# Minibinder substitutions against a bacterial nucleotidyl transferase domain

A phenylalanine flanked by two glutamates marks the binding site on this target, a bacterial polymerase nucleotidyl transferase domain-containing protein. Every structure and binding outcome described here came from computation, not experiment.

Target sequence: MKKNKILMMIKNSVKSIDPSAIVILFGSYARGDNKKESDIDLLILLNKDSVSRNDEKQIKYPLYEIEFEIGKIISPIVLTLKDWTSKHKITPFYENVTQEGIIL

Starting minibinder, 89 residues: MSEELERALRALGVRDEEIIEAVKRLAREDPALAQFIRRLAAAARRRRSPTAGERLIAILYRHFPDFFEKEGGAGPATREALRELARRQ

Predicted complex (target, then binder):
Amino acid sequence: MKKNKILMMIKNSVKSIDPSAIVILFGSYARGDNKKESDIDLLILLNKDSVSRNDEKQIKYPLYEIEFEIGKIISPIVLTLKDWTSKHKITPFYENVTQEGIIL
Amino acid sequence: MSEELERALRALGVRDEEIIEAVKRLAREDPALAQFIRRLAAAARRRRSPTAGERLIAILYRHFPDFFEKEGGAGPATREALRELARRQ
């Protein structure tokens, strides 16, 4: 299955649950140096004050279904946009995602 | 509900009793995950893939490893096999 089709499936899944969510691809898939066994690393930013357990399940479990279908590991991190732009802004992780991330 | 899930797992070729019990326990403790597991098992059976059961278990172990390892849900040998399966899938 082609990379662009996989990324579209991921975007559509998340957007169907939360249209306001921002889905960011990072890591080797975003850089283009991914290998066959590389994870698909996702940062998912919700436009709300906090991430509940139910919020996380509603976003992640359909992605694990896609993982089964495509035979590739999907590694999602779910945060709020608020925490991302405040608590995480000073971290190396924020810098890396800002430099290499691709908004889907 | 639990019996239906067990039959689905066995139909997919999952025969390890410790793994079957761990998945049943996981589904009982998390209803949203139970629905996900049922949908995935049904899709796997429709595909008739010989590795569908292993792939299903690998996904569950990869994302919920503590559930298989805590409280003696699976023995040491089974846990090592699951770690290898998750790394290779």
């Amino acid at each position: 299955m082609k990379k662009n089709k996989i990324l579209m499936m991921i975007k559509n899944s998340v957007k169907s649950i939360d249209p306001s969510a921002i889905v960011i691809l990072f890591g080797s898939y975003a850089r283009g140096d991914n290998k066959k066994e590389s994870d698909i690393d996702l940062l998912i930013l919700l436009n709300k004050d906090s991430v509940s357990r139910n919020d996380e399940k509603q976003i992640k479990y359909p992605l694990y279904e896609i993982e089964f279908e495509i035979g590739k590991i999907i590694s999602p991190i779910v945060l709020t946009l608020k925490d991302w732009t405040s608590k995480h802004k000073i971290t190396p992780f924020y810098e890396n995602v800002t430099q290499e991330g691709i908004i889907l | 509900m639990s019996e239906e899930l067990e039959r689905a797992l066995r139909a997919l070729g999952v025969r390890d009793e410790e793994i079957i019990e761990a998945v049943k326990r996981l589904a009982r403790e998390d209803p949203a995950l139970a629905q996900f597991i049922r949908r995935l098992a049904a899709a796997a059976r429709r595909r008739r893939s010989p590795t569908a059961g292993e792939r299903l278990i690998a996904i569950l172990y990869r994302h919920f490893p503590d559930f298989f390892e805590k409280e003696g849900g699976a023995g040491p040998a089974t846990r090592e096999a699951l770690r290898e399966l998750a790394r290779r899938q």

That phenylalanine, Phe68, shared a target helix with Lys57, Tyr61, Tyr64, Glu65, Glu67 and Glu69. The binder faced them mainly with helices 3 and 4, covering the aromatic rings with largely nonpolar side chains and pairing the glutamates with arginines.

## Ala44Ile, Ala52Ile, Arg55Glu and Ile59Met

When Ala44Ile, Ala52Ile, Arg55Glu and Ile59Met were introduced into the starting design, predicted binding declined sharply. All four positions had bordered target Phe68, with Arg55 hydrogen bonding to its backbone. The mutant could not be placed reliably, so crowding around the ring and the charge reversal were only possible causes.

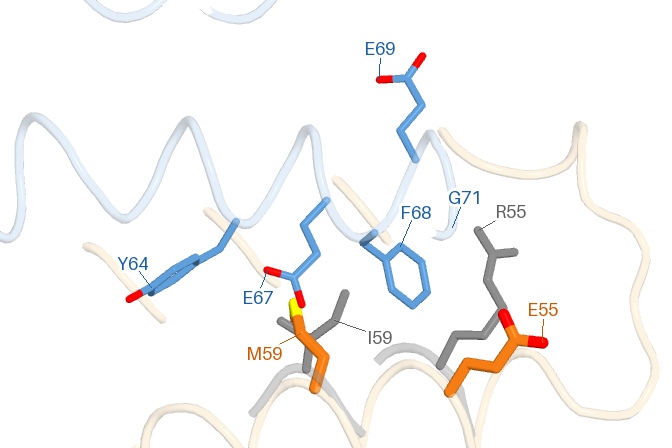
Ile59Met and Arg55Glu near target Tyr64, Glu67 and Phe68, with old side chains gray, new ones orange and target residues blue. Throughout, dashed lines are the polar contacts of just the one model drawn; the text goes by what most predictions agree on, which may be fewer bonds.

## Leu33Ala and Ile59His

Together, Leu33Ala and Ile59His seemed not to matter for predicted binding. Ala33 gave up most of leucine's contact with target Tyr61. His59 stayed against target Glu67 and Phe68 and added a hydrogen bond to the Tyr64 backbone. Gains and losses may have cancelled, and the starting sequence remained the working design.

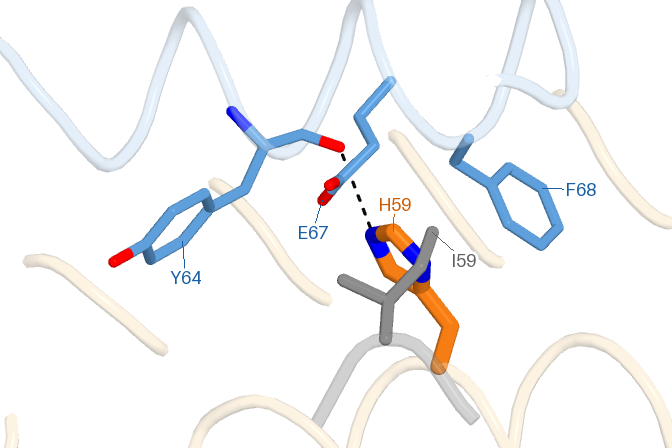
Ile59His beside target Tyr64, Glu67 and Phe68.

## Ile59Leu

The Ile59Leu mutant's modelled grip on the target was tighter than before. From helix 4, isoleucine had rested against target Glu67 and Phe68, and leucine reached Tyr64 as well. Moving the branch point outward probably gave a better fit at the same volume. Leu59 entered the working design.

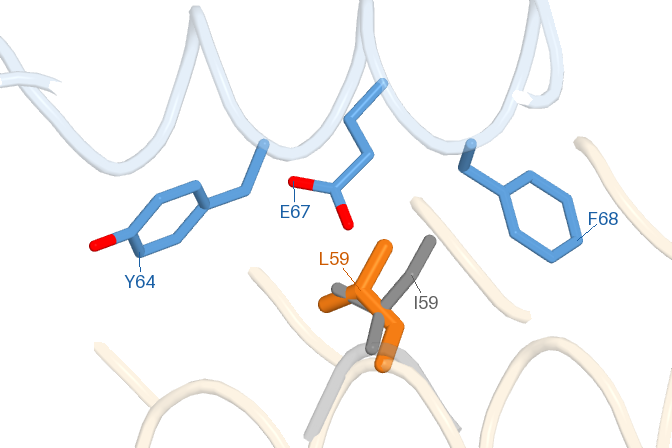
Ile59Leu among target Tyr64, Glu67 and Phe68.

## Phe36Tyr

As a result of Phe36Tyr, predicted affinity decreased. In helix 3, Phe36 had spanned target Tyr61, Tyr64 and Glu65, whereas tyrosine met Tyr61 and Pro62. Accommodating the hydroxyl may have displaced the ring. New contacts from binder Asp30 and Ala32 to target Tyr61 did not compensate.

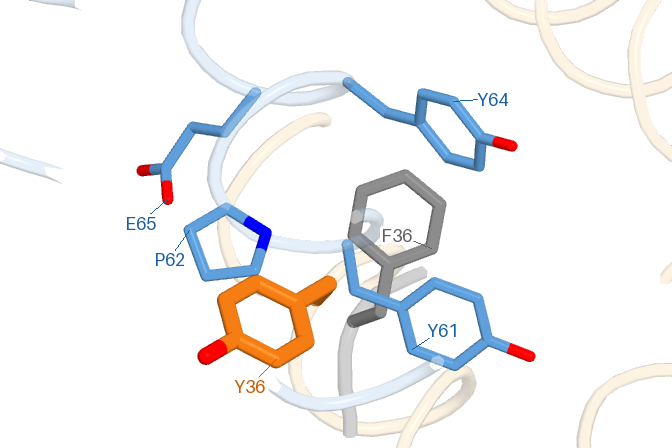
Phe36Tyr with target Tyr61, Pro62, Tyr64 and Glu65.

## Asp30Thr, Arg55Trp, Leu59Val and Gln89Asn

With Asp30Thr, Arg55Trp, Leu59Val and Gln89Asn, computed binding went down steeply. Asp30 had formed a salt bridge with target Lys57, Arg55 and Leu59 had held target Phe68, and Gln89 had touched target Ile73. Two charges were removed at once, but no dependable complex emerged to show which losses mattered.

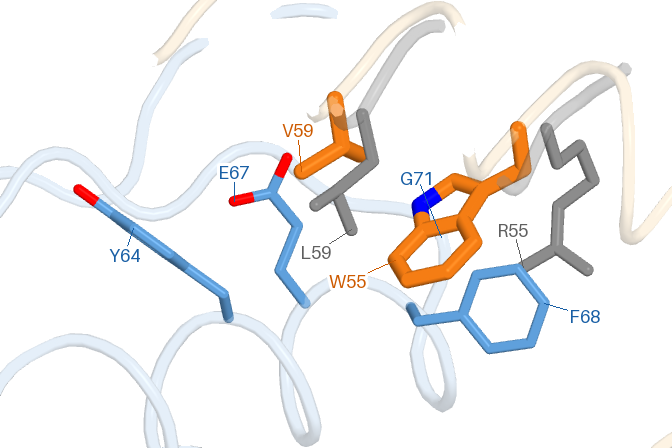
Arg55Trp and Leu59Val overlaid on the earlier pose, near target Tyr64, Glu67 and Phe68.

## Asp30Tyr, Leu33Val, Arg39Lys and Arg55Asp

In this binder, Asp30Tyr, Leu33Val, Arg39Lys and Arg55Asp impaired predicted binding. The mutant sat differently, and positions 30 and 33 lost target Lys57 and Tyr61. Lys39 left target Glu65 for Glu37, Gly71 and Ile73, while Asp55 moved from target Phe68 to Tyr61. With the whole interface rearranged, no single substitution could be blamed.

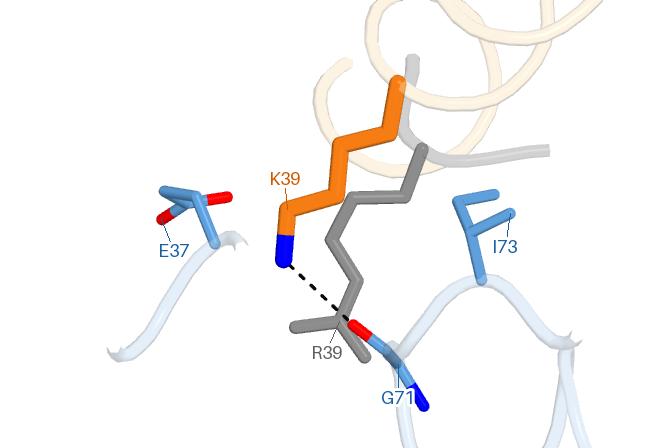
Arg39Lys near target Glu37, Gly71 and Ile73, with the old binder overlaid on the new pose.

## Arg39Val and Leu56Asn

When Arg39Val and Leu56Asn were made in the working design, modelled binding declined greatly. Valine could not reproduce Arg39's salt bridge with target Glu65, and asparagine put a polar group where Leu56 had grazed target Phe68. Either might have hurt, but the mutant's placement was too uncertain to tell.

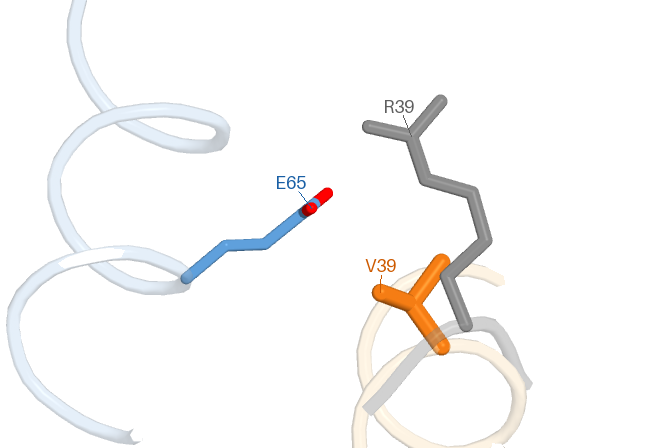
Arg39Val overlaid on the earlier pose, beside target Glu65.

## Ala32Gln and Ala44Leu

Ala32Gln with Ala44Leu seemed to hurt predicted binding badly. Gln32 gained a hydrogen bond to target Asn54 and leaned on Lys57, while Leu44 met target Phe68 as alanine had. However, binder Leu40 lost target Glu65, and binder Arg47 lost its hydrogen bond to the target Glu69 backbone. Added bulk may have nudged helix 3 away.

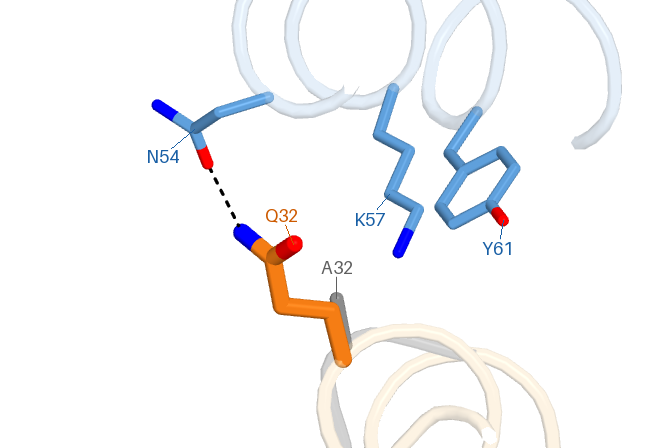
Ala32Gln with target Asn54, Lys57 and Tyr61.

## Leu59Phe

The Leu59Phe mutant's predicted grip was far looser than before. Phenylalanine touched target Tyr64, Glu67 and Phe68 just as leucine had, so the contacts did not explain the drop. The large, rigid ring may have fitted the space poorly.

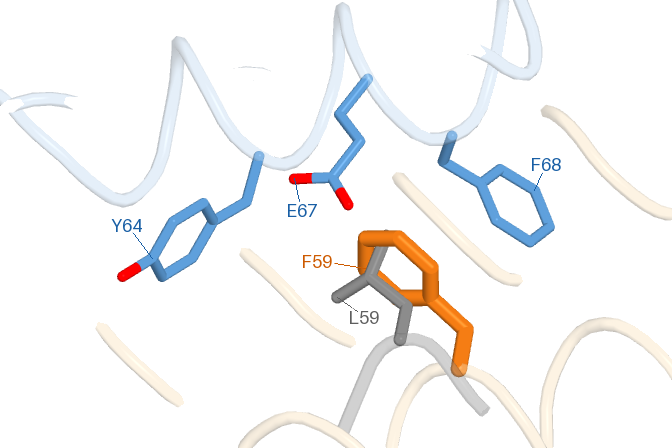
Leu59Phe against target Tyr64, Glu67 and Phe68.

## Ala32Leu and Arg47Met

As a result of Ala32Leu and Arg47Met, computed affinity increased. Ala32 had scarcely reached the target, but leucine lay against its Asn54, Lys57 and Tyr61. Met47 traded arginine's salt bridge and hydrogen bond with target Glu69 for contact with Phe68, although binder Arg55 stopped packing there. More nonpolar contact at both ends of helix 3 plausibly helped, and both substitutions were kept.

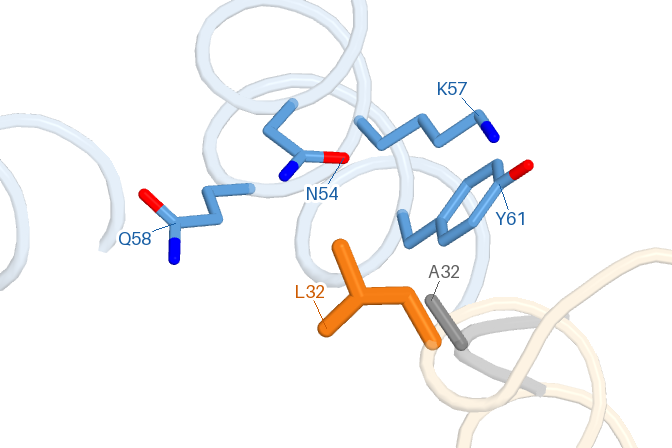
Ala32Leu with target Asn54, Lys57, Gln58 and Tyr61.

## Leu33Phe and Leu56Tyr

With Leu33Phe and Leu56Tyr, predicted binding went down markedly. Phe33 still met target Tyr61, but Tyr56 only brushed target Phe68, which Leu56 had by then been packing against. Binder Arg55 regained its own packing there. The two aromatics may have been too bulky for these positions.

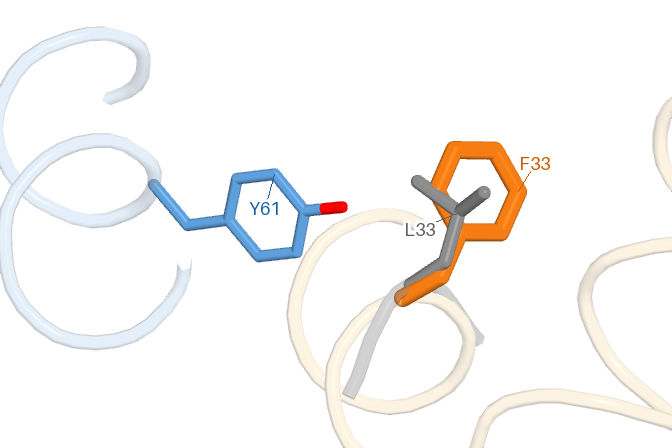
Leu33Phe beside target Tyr61.

## Phe36Leu and His63Arg

Introduced together, Phe36Leu and His63Arg improved modelled binding. Leu36 preserved the contacts with target Tyr61 and Tyr64. Arg63 stayed on target Tyr64, replaced histidine's hydrogen bond to Glu67 with a salt bridge, and hydrogen bonded to the Ile74 backbone. Its charge and reach offered a plausible explanation, though neither substitution was tested alone. Both were carried forward.

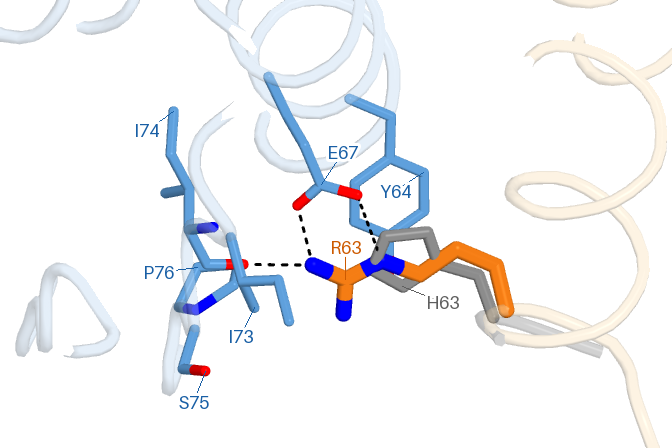
His63Arg with target Tyr64, Glu67, Ile73 and Ile74.

## Glu21Arg, Leu33Ala, Leu59Ala and Lys70Arg

When Glu21Arg, Leu33Ala, Leu59Ala and Lys70Arg were introduced, expected binding declined severely. Binder positions 21 and 70 made no lasting contact before or after. Ala33 nearly lost target Tyr61, Ala59 lost target Glu67, and binder Leu56 came off target Phe68. Thinner packing probably outweighed a restored salt bridge between binder Arg39 and target Glu65.

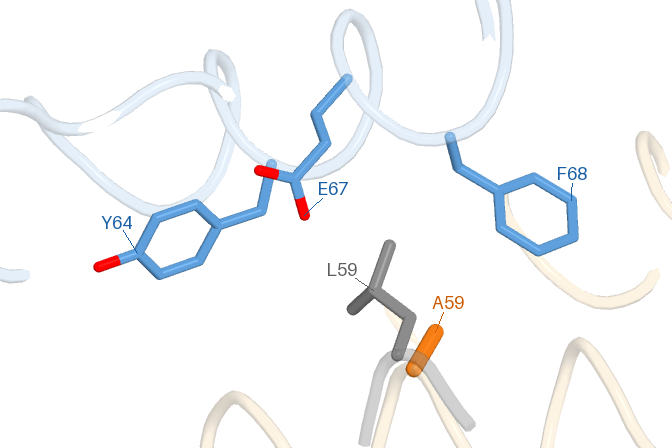
Leu59Ala near target Tyr64, Glu67 and Phe68.

## Ala44Tyr, Met47Ile, Arg55Leu and Leu59His

The combination of Ala44Tyr, Met47Ile, Arg55Leu and Leu59His appeared to hurt computed binding greatly. Tyr44, Ile47 and His59 all touched target Phe68, and His59 hydrogen bonded to target Glu67 and the Tyr64 backbone. Yet Leu55 lost arginine's hydrogen bond to the target Phe68 backbone, and binder Leu40 and Leu56 lost Phe68 too, suggesting a disrupted pocket around the ring.

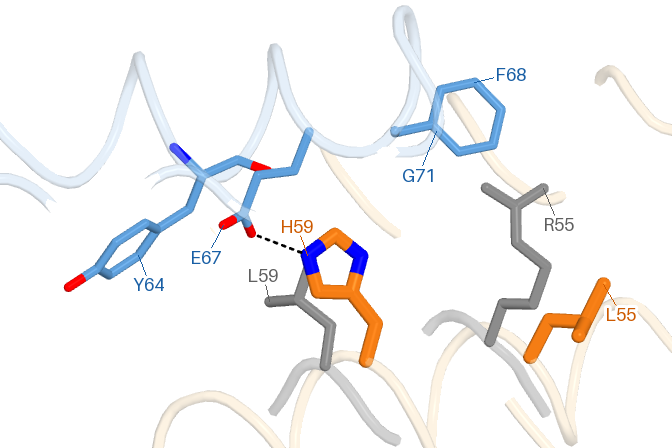
Leu59His and Arg55Leu with target Tyr64, Glu67, Phe68 and Gly71.

## Leu32Gln

The Leu32Gln mutant's predicted grip was about as tight as before. Glutamine retained leucine's contacts with target Lys57 and Tyr61 and hydrogen bonded to Asn54, so this position tolerated a polar tip. That pointed to Ala44Leu as the likelier problem in the earlier Ala32Gln mutant, although the backgrounds differed. The working design kept Leu32.

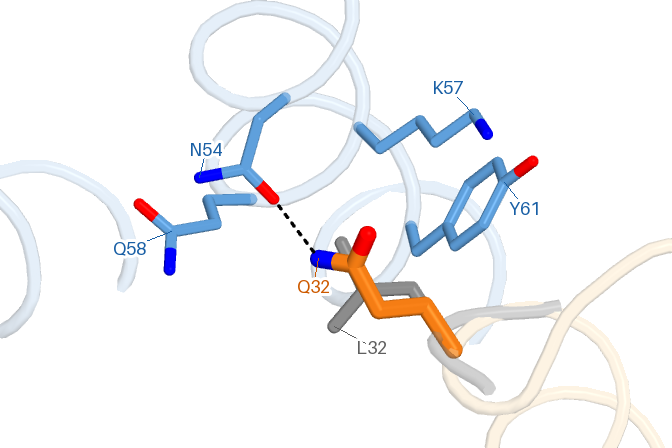
Leu32Gln with target Asn54, Lys57, Gln58 and Tyr61.

## Ala34Arg, Arg38Ala, Ala43Lys and Arg63Lys

As a result of Ala34Arg, Arg38Ala, Ala43Lys and Arg63Lys, predicted affinity increased. Binder positions 34 and 38 made no stable contact, and Lys63 reproduced arginine's interactions. Ala43 had touched only target Phe68, but lysine also lay along Glu65 and formed a salt bridge with Glu69, which binder Arg46 gave up. Its hydrocarbon stem and charged tip seemed suited to this mixed surface, though its effect was not isolated. All four substitutions were kept.

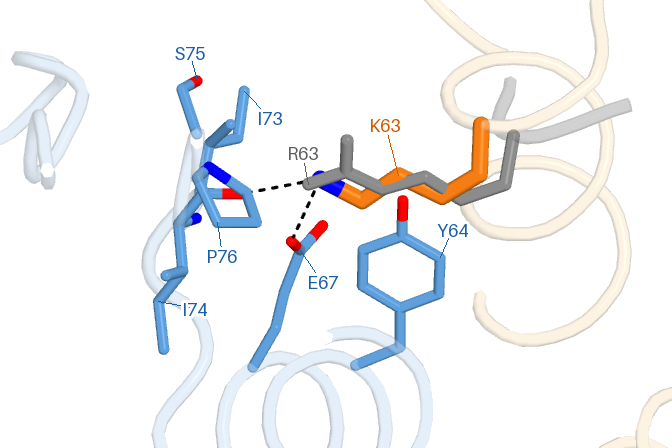
Arg63Lys with target Tyr64, Glu67, Ile73 and Ile74.

## Leu33Phe, Leu40Tyr, Ala44Leu and Ala52Arg

With Leu33Phe, Leu40Tyr, Ala44Leu and Ala52Arg, modelled binding went down sharply. Each substitution enlarged a side chain, one facing target Tyr61 and three around target Phe68. Overfilling was a reasonable suspicion, but there was no trustworthy bound structure to confirm it.

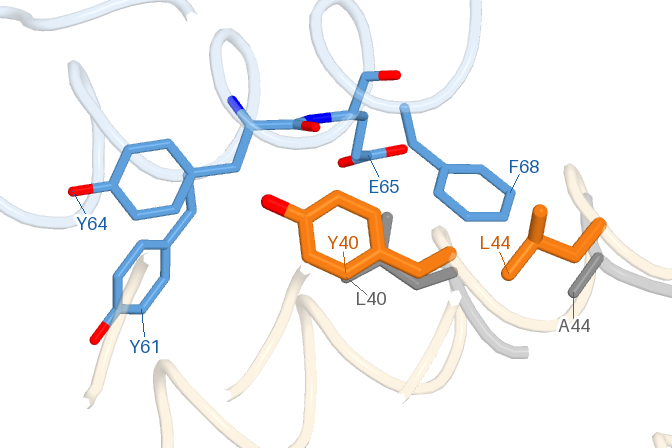
Leu40Tyr and Ala44Leu overlaid on the earlier pose, near target Tyr61, Tyr64, Glu65 and Phe68.

## Leu40Lys and Lys63Leu

In this binder, Leu40Lys and Lys63Leu severely impaired predicted binding. Lys40 put a charge where leucine had covered target Glu65 and Phe68. Leu63 could supply neither the salt bridge to target Glu67 nor the hydrogen bond to the Ile74 backbone. The mutant found no convincing position, leaving both explanations tentative.

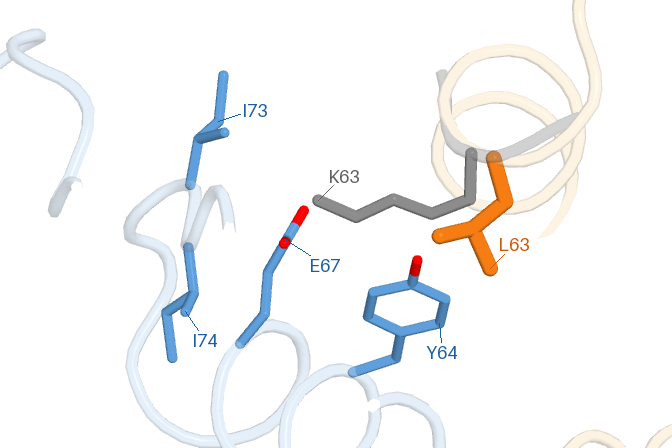
Lys63Leu overlaid on the earlier pose, near target Tyr64, Glu67, Ile73 and Ile74.

## The final design

The best design carried Ala32Leu, Ala34Arg, Phe36Leu, Arg38Ala, Ala43Lys, Arg47Met, Ile59Leu and His63Lys. It was predicted to bind far better than the start, with a confidently modelled interface.

Final sequence: MSEELERALRALGVRDEEIIEAVKRLAREDPLLRQLIARLAAKARRMRSPTAGERLIALLYRKFPDFFEKEGGAGPATREALRELARRQ

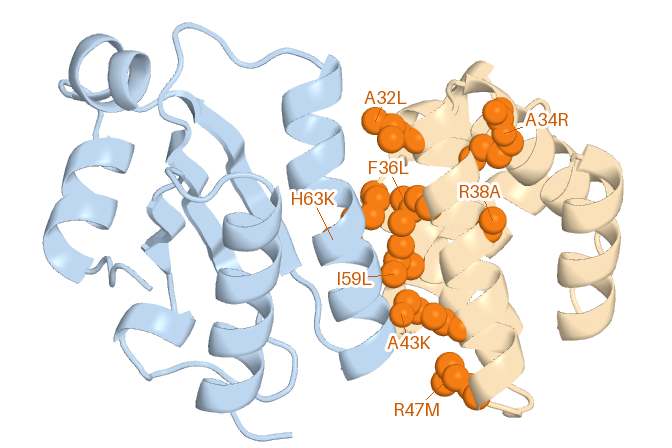
The final complex, with the target pale blue, the binder pale orange and side chains that differ from the start as orange spheres.

## What this target wants from a binder

The predictions favored a snug, largely aliphatic pocket around target Phe68, built from binder Leu40, Ala44, Met47, Leu56 and Leu59. The clearest evidence came at position 59, where leucine beat both isoleucine and phenylalanine. Binder leucines at 32, 33 and 36 covered target Tyr61, with glutamine serving about as well at 32.

Around this core, the favored designs used long, positive side chains: Lys43 for target Glu69, Arg39 along target Glu65, Arg55 for the target Phe68 backbone, and Arg62 with lysine or arginine at 63 for target Glu67. Binder Asp30 paired with target Lys57.

The predictions disfavored tyrosine at binder position 36 and phenylalanine at 59. Every mutant that enlarged Ala44 or replaced Arg39, Leu40, Arg55 or Leu56 also fared worse, although those substitutions always came with others.